The starting design was a 113-residue nanobody (VHH) with no settled place on its target, a putative pterin-4-alpha-carbinolamine dehydratase from the Terrabacteria group. All structures and outcomes here were computed, and no assay stands behind them.

Target sequence: MAKLEESEILSALKEKIKGWEHTGDEIKKVYNFKDFNASIKFVNNLAGIAESMSHHPDIKIQYNKVTLNLSTHDEGGITSKDIKLAQKADEISS

Starting nanobody: DVQLVESGGGLVQPGGSLRLSCAASESIFSDNLMAWYRQGPGEQRELVAVILIDGIGYYADSVKGRFTISRDNAKNMVYLLMSNLRPEDTAVYYCNRFGGSPWGQGTQVTVSS

Here is the predicted structure of the unmutated complex.
Amino acid sequence: MAKLEESEILSALKEKIKGWEHTGDEIKKVYNFKDFNASIKFVNNLAGIAESMSHHPDIKIQYNKVTLNLSTHDEGGITSKDIKLAQKADEISS
Amino acid sequence: DVQLVESGGGLVQPGGSLRLSCAASESIFSDNLMAWYRQGPGEQRELVAVILIDGIGYYADSVKGRFTISRDNAKNMVYLLMSNLRPEDTAVYYCNRFGGSPWGQGTQVTVSS
Repeated sequence: MAKLEESEILSALKEKIKGWEHTGDEIKKVYNFKDFNASIKFVNNLAGIAESMSHHPDIKIQYNKVTLNLSTHDEGGITSKDIKLAQKADEISS
Repeated sequence: DVQLVESGGGLVQPGGSLRLSCAASESIFSDNLMAWYRQGPGEQRELVAVILIDGIGYYADSVKGRFTISRDNAKNMVYLLMSNLRPEDTAVYYCNRFGGSPWGQGTQVTVSS
């Protein structure tokens, strides 16, 4: 799995993963939920998806906010796996 | 009452199909993600599929396109439809809530000509 070029990342942010931002070697999004229970439900669903992909995000939970940071450590940047996981996170967040 | 009963395994030829079933107690099943795992001889148990409460399934790359996970929330049942089976799919298959324990006895799937 090869590291994505900057143009590929920008294209994905525009076309596939709206609301995500590129920061350093990662992509990041903050999700806002109704309450803590909704945050935990999102994280539990996300955990199942991440495990099925063998690709895991950094997750921060602050009550009704969930922050995800995605990167591919072994590649030192962002790969298509990060984009795919971000898409799935957006799908289950609504 | 923590009960998991897997069934539907058997001997099948490569390219064949099998449908696995899992009966779970309500305490395991209700409001939980459910999953199928498998363990080959001398291997660690690995996740093959997970299904969200709303019925959307997610799959390991090794089985994507060939396996379909489903659930019946009214009956506390989880299913795994396996198609185009390969010898590499030979394993004991287990169901559980995602991240859960303890485990059932599993059901053996053997793919051999």

Residues are numbered sequentially along each chain, not by an antibody scheme. Mutations were always in the nanobody, each mutant being built on the best design so far, the parent sequence.

The first mutant combined L52N, Y58K and Y59V in CDR2, where none of the old residues had an assignable contact. It was predicted to be a worse binder than the parent sequence. Exchanging these large side chains for polar, charged and smaller ones left the nanobody unplaced, so there were no contacts to explain the loss.

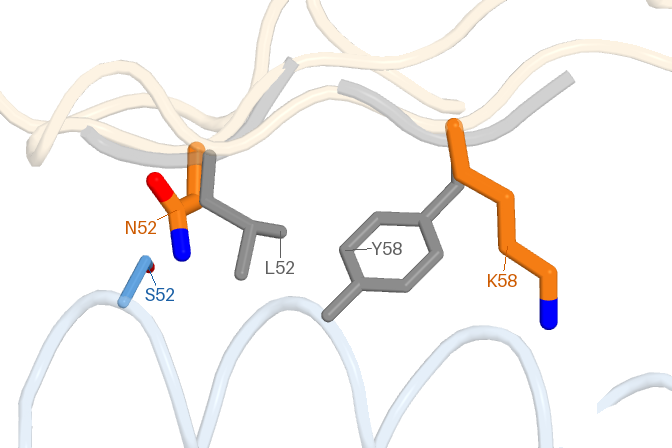
Y58K and L52N near target S52, with the old binder laid onto the new pose; old side chains are gray, new ones orange and target residues blue. Dashes in these pictures mark polar contacts in a single prediction; the description keeps to bonds found in a majority of the models.

L52F changed only the CDR2 leucine, which had no defined partner. When introduced, it impaired predicted binding. The aromatic ring added hydrophobic surface but brought no reliable binding mode.

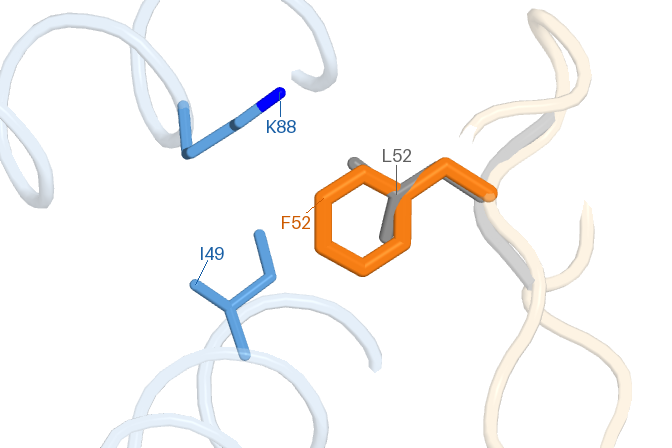
L52F with target I49 and K88, the old binder laid onto the new pose.

L52Y was paired with F98L, adding a ring in CDR2 and removing one from CDR3, at positions with no established contacts. With both made, binding was expected to be poorer. The complex remained uncertain, and neither mutation could be singled out.

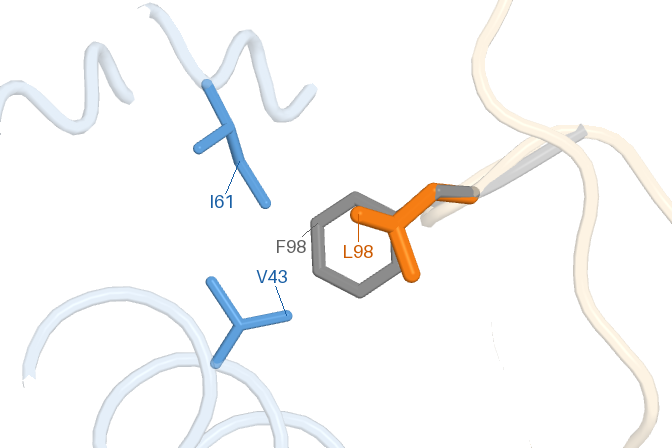
F98L with target V43 and I61, the old binder laid onto the new pose.

L33H in CDR1 and Y58V in CDR2 also replaced residues with no known partners. Their computed effect on binding, judged against the parent sequence, was a reduction. No dependable interface emerged to say why.

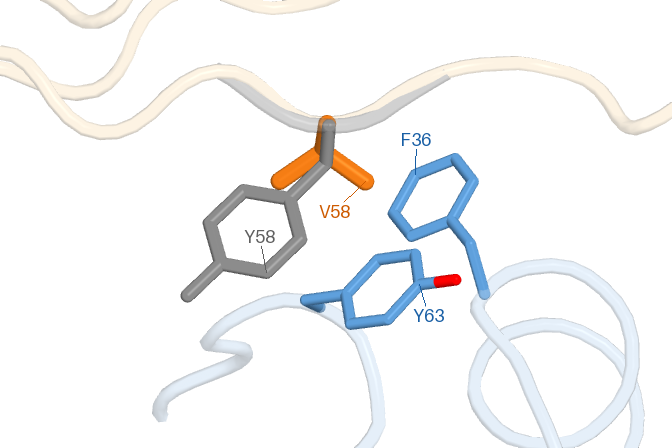
Y58V with target F36 and Y63, the old binder laid onto the new pose.

G57D, Y58S and Y59H rewrote three consecutive CDR2 residues, none with a defined contact. Set against the parent sequence, this mutant was far superior in predicted binding, and it became the new parent. The nanobody now sat on a helical face of the target. Its D57 made a backbone hydrogen bond with target K88, S58 packed against target I49 and hydrogen-bonded to target S52, and H59 just grazed that serine. A small hydroxyl side chain plausibly let the loop approach the helix where tyrosine could not, though the three mutations shared the credit.

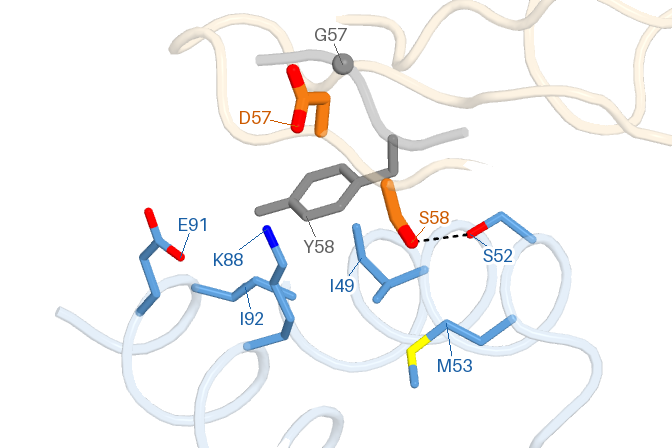
Y58S and G57D among target I49, S52, M53, K88, E91 and I92.

L33I and V50I came next. L33 had rested on target N45, and V50, in CDR2, on target G48 and I49. For predicted binding, the pair had essentially no effect, and it was not kept. I50 held the same partners, I33 only brushed target N44 and N45, and the nanobody's L52 lost touch with target I49. These aliphatic exchanges seemed to shuffle the packing without adding to it.

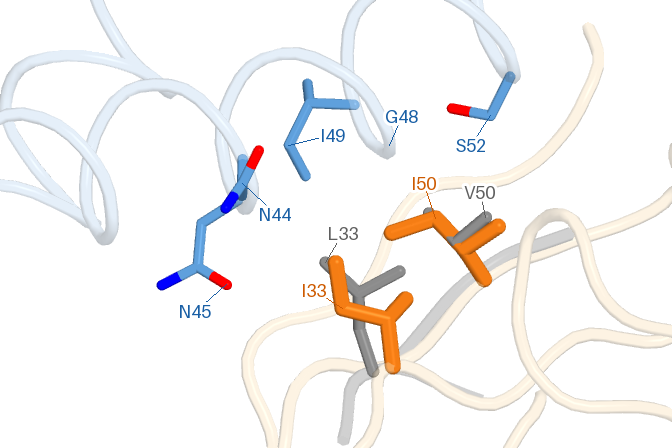
V50I and L33I beside target N44, N45, G48, I49 and S52.

I56P and D57F replaced an isoleucine lying against target E91 and the aspartate whose backbone bonded to target K88. This mutant was predicted to be a far worse binder than the parent sequence. It had no reliable placement. Proline restricts the backbone and could have distorted the neighboring hydrogen bond, while phenylalanine brought an uncharged ring close to a lysine; either might have been responsible.

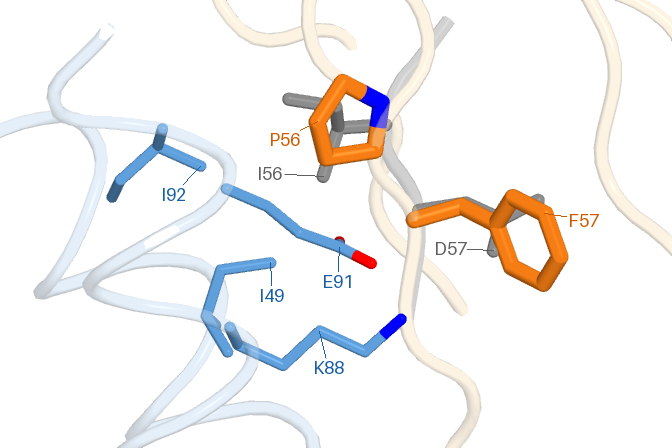
I56P and D57F with target I49, K88, E91 and I92.

L52I and D57S altered the leucine that packed on target N45, I49 and I92, along with the aspartate at target K88. Introduced together, they left modelled binding about the same, and the parent sequence stood. I52 retained N45 and I92 but not I49. S57 preserved the bond to K88, as one might expect of an interaction made through the backbone.

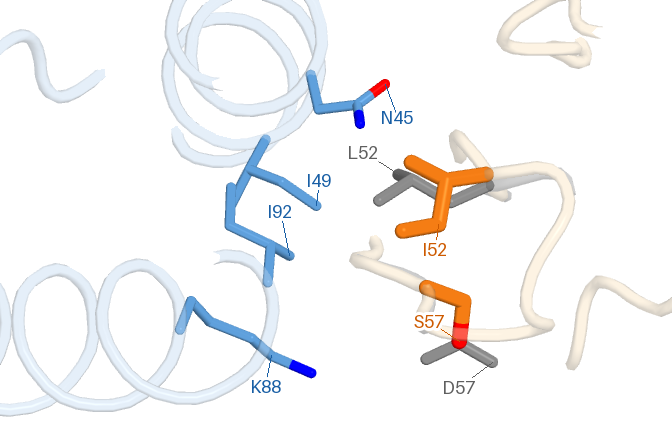
L52I and D57S with target N45, I49, K88 and I92.

H59R replaced the histidine that only skimmed target S52. With it made, binding was likely to be comparable, and it was not carried forward. Arginine made the same glancing contact, suggesting a peripheral position with room to spare. The nanobody's L52 again slipped off target I49, apparently at little cost.

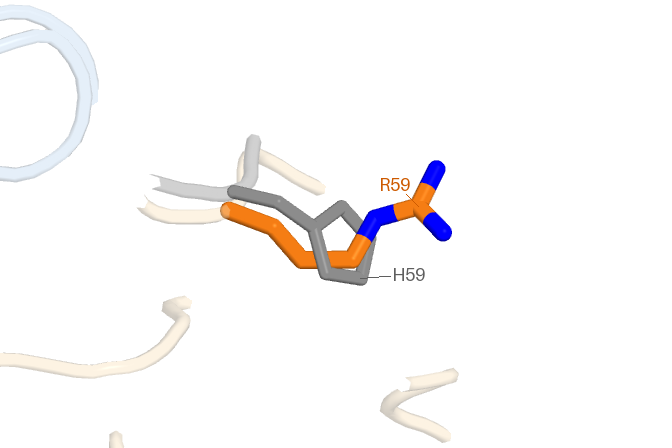
H59R, with no target residue near enough to be drawn.

L52Y was then tried alone, replacing the leucine set against target N45, I49 and I92. Its predicted effect on binding was a large reduction. The binding mode became uncertain, probably because a long, rigid phenol could not fit where leucine had lain between the helices.

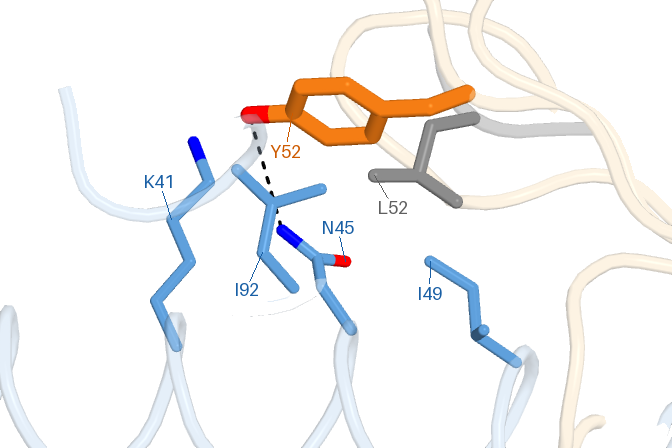
L52Y with target K41, N45, I49 and I92.

S58R and F98W enlarged two interface residues: the serine that met target I49 and S52, and the CDR3 phenylalanine that covered target A47, G48 and E51. Against the parent sequence, computed binding was far inferior. No trustworthy complex remained. Arginine could not easily reproduce serine's short hydrogen bond, and tryptophan might have overfilled the flat alanine-glycine patch, but the two were not separated.

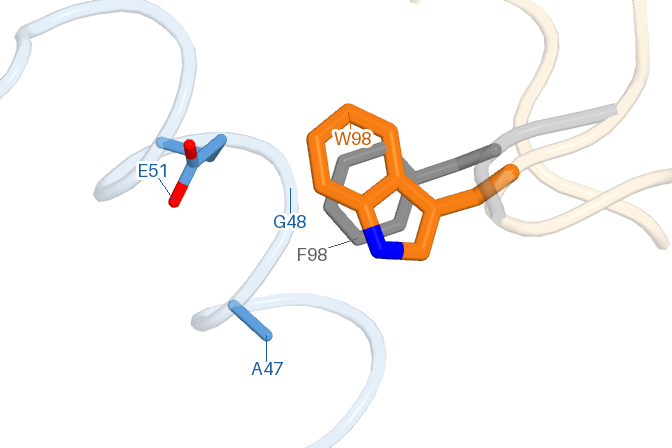
F98W against target A47, G48 and E51, the mutant laid onto the earlier design's pose.

L52W put an indole in place of the leucine touching target N45, I49 and I92. For predicted binding, it was strongly unfavorable. The nanobody lost its defined seat, as it had with tyrosine. Two single mutations now pointed to a space too confined for large aromatics.

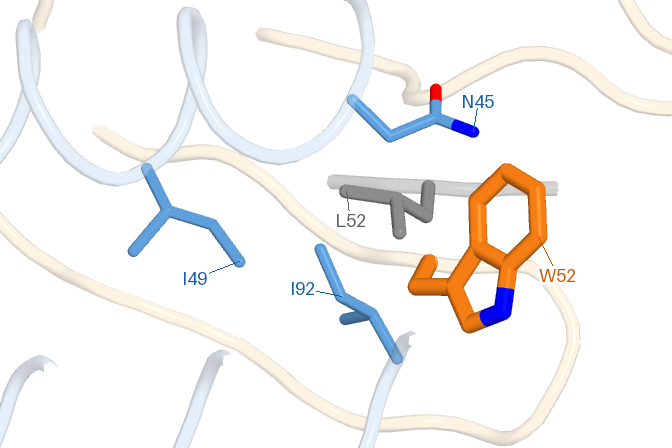
L52W with target N45, I49 and I92.

V50I and I56V added a carbon to the valine on target G48 and I49 and took one from the isoleucine on target E91. The mutant was a worse predicted binder than the parent sequence. I50 kept its partners and V56 touched both E91 and I92, while the nanobody's L52 lost target I49. That loss had been tolerated before, so the contacts did not explain the decline. V50I had appeared in a neutral pair, which cast some suspicion on I56V without isolating it.

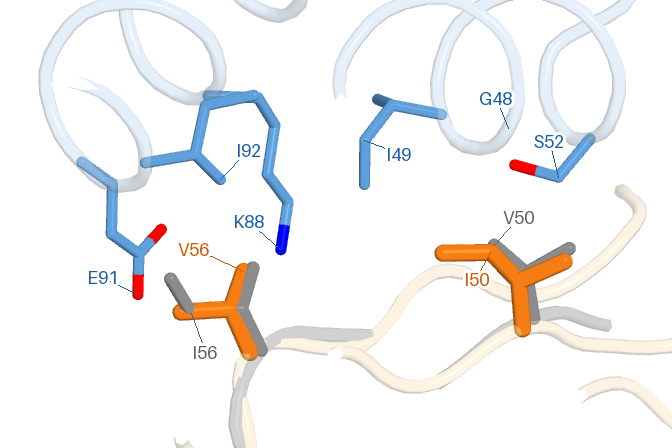
V50I and I56V with target G48, I49, S52, K88, E91 and I92.

L33M changed the CDR1 leucine that lay on target N45. When introduced, it improved modelled binding, and this mutant became the parent sequence. M33 kept N45 and also reached target G48. Glycine leaves the helix backbone exposed, and a long, unbranched, flexible side chain probably settled onto that surface better than leucine did.

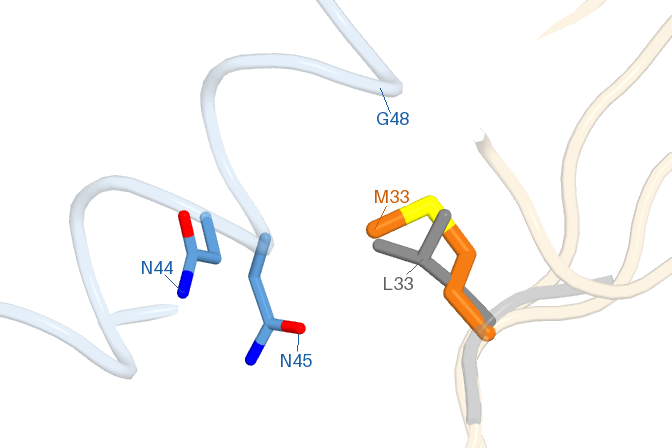
L33M beside target N44, N45 and G48.

L52T and I53V shortened adjacent CDR2 residues. L52 by then touched target N45 and I92, whereas I53 had no persistent contact. With both made, binding was expected to be better, and both passed into the parent sequence. T52 touched only N45 and V53 still had no steady partner, but the nanobody's D57 gained a salt bridge with target K88. Trimming the loop may have let it settle so that the charges paired, although neither mutation was tested alone.

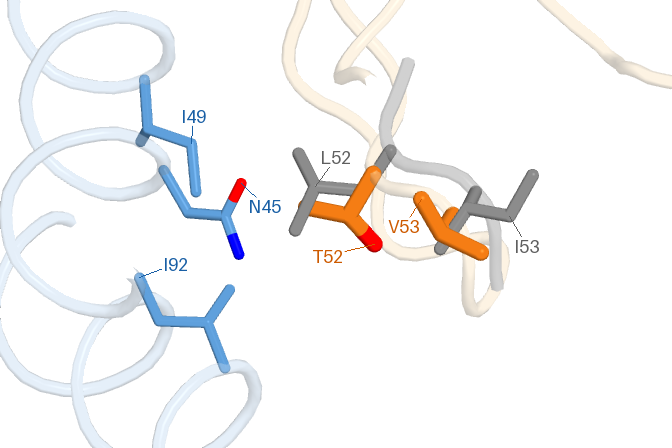
L52T and I53V with target N45, I49 and I92.

I56L and D57G replaced the isoleucine, now packed on target E91 and I92, and the aspartate holding target K88 by both backbone bond and salt bridge. The computed effect on binding was a large reduction. L56 reached only E91, and G57 kept the backbone bond but had no carboxylate to offer. Losing the charge pair and the hydrophobic contact with I92 likely both mattered, and glycine may also have loosened the loop.

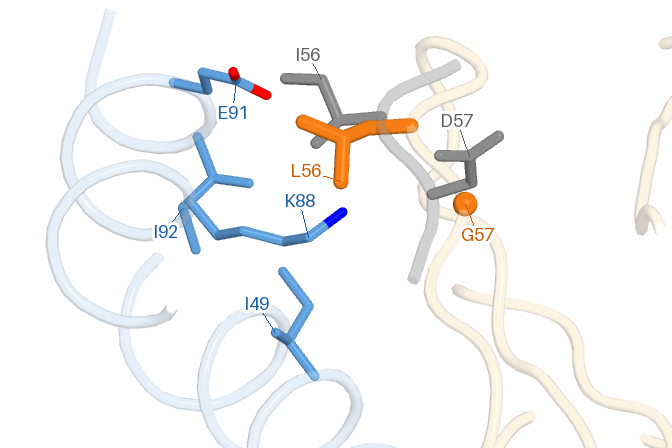
I56L and D57G with target I49, K88, E91 and I92.

M33N, I56N and S58Y changed the methionine on target N45 and G48, the isoleucine on target E91 and I92, and the serine on target I49 and S52. Set against the parent sequence, predicted binding was far inferior. The nanobody could no longer be placed with confidence. Two hydrophobic contacts had turned polar and the starting tyrosine had returned to a close-fitting spot, any of which could have disrupted the interface.

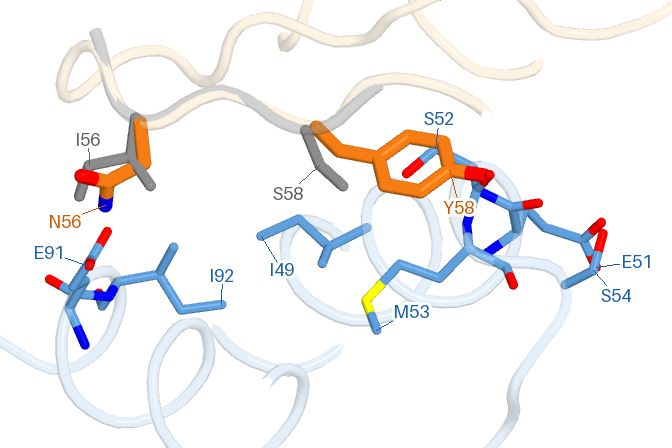
S58Y and I56N with target I49, E51, S52, M53, E91 and I92, the mutant laid onto the earlier design's pose.

I56A, D57E and S58G altered the stretch that engaged target E91 and I92, then K88, then I49 and S52. For modelled binding, the combination was strongly unfavorable. A56 lost I92, E57 kept the backbone bond but not the salt bridge, and G58 only grazed its partners, with no hydrogen bond. The nanobody's M33 gained target I49, evidently too little to compensate. Glutamate's failure to pair hinted that reach mattered as well as charge, though its neighbors had changed too.

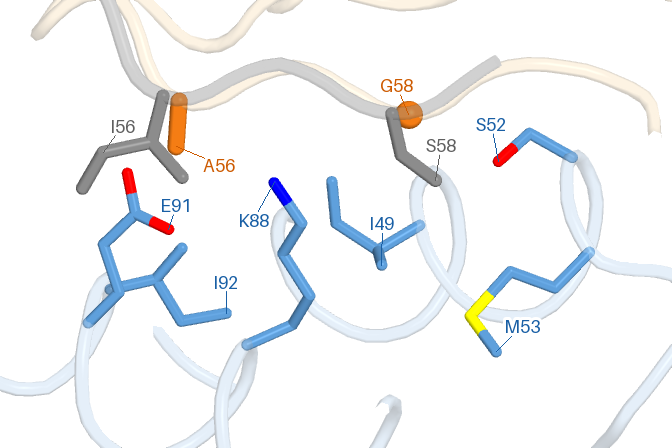
I56A and S58G with target I49, S52, M53, K88, E91 and I92.

V50L, T52Y and S58Q enlarged the valine on target G48 and I49, the threonine on target N45, and the serine on target I49 and S52. This mutant was predicted to be a far worse binder than the parent sequence. No dependable binding mode survived, most likely through crowding. Tyrosine at 52 had been damaging alone, so little could be concluded about the other two.

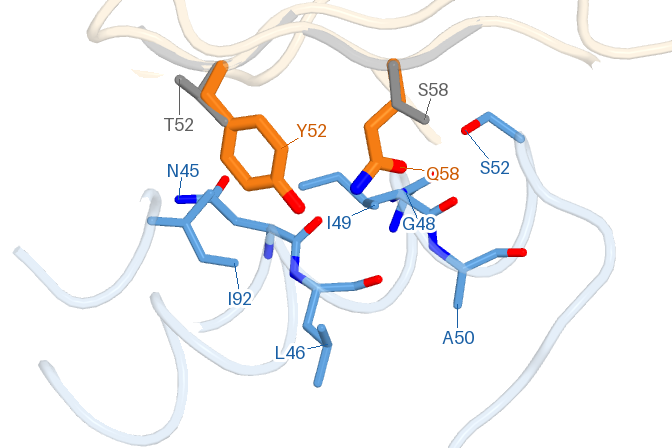
T52Y and S58Q with target N45, G48, I49, S52 and I92, the mutant laid onto the earlier design's pose.

The best design overall carried L33M, L52T, I53V, G57D, Y58S and Y59H. It had a confidently modelled interface and far better predicted binding than the start.

Final nanobody: DVQLVESGGGLVQPGGSLRLSCAASESIFSDNMMAWYRQGPGEQRELVAVITVDGIDSHADSVKGRFTISRDNAKNMVYLLMSNLRPEDTAVYYCNRFGGSPWGQGTQVTVSS

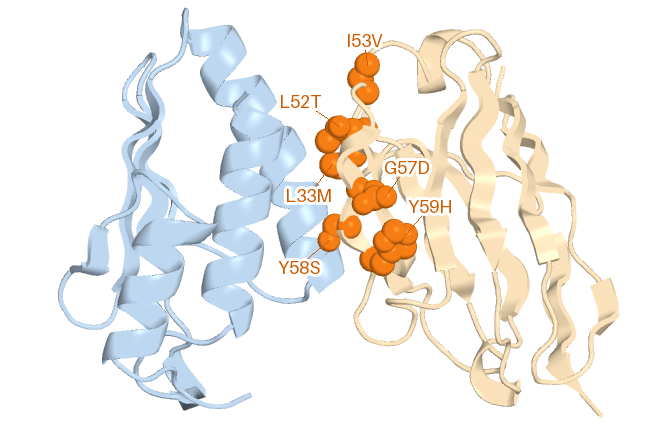
The whole final complex, with the target pale blue, the nanobody pale orange and side chains that differ from the start as orange spheres.

The predictions favored a binder lying close against the target's helices, with CDR2 making most of the contacts. Around target N45, G48 and I49, they favored a flexible methionine at nanobody position 33, a compact aliphatic residue at 50 and a modest side chain at 52, best seen as threonine alongside V53. The favored 56 to 58 segment offered isoleucine to target E91 and I92, aspartate to target K88, and a small hydroxyl to target S52.

Outside CDR2, the nanobody's F98 covered target A47, G48 and E51. Its framework contributed L47 against target E51 and S52, and a salt bridge from D61 to target K81, while its K64 sat near the like charge of target K84; these framework positions were never varied. Position 59 tolerated both histidine and arginine.

The predictions argued most clearly against large aromatics at 52. With less certainty, since the mutations came in groups, they also disfavored bulky residues or glycine at 58, replacing I56, and giving up the D57 salt bridge once it had formed.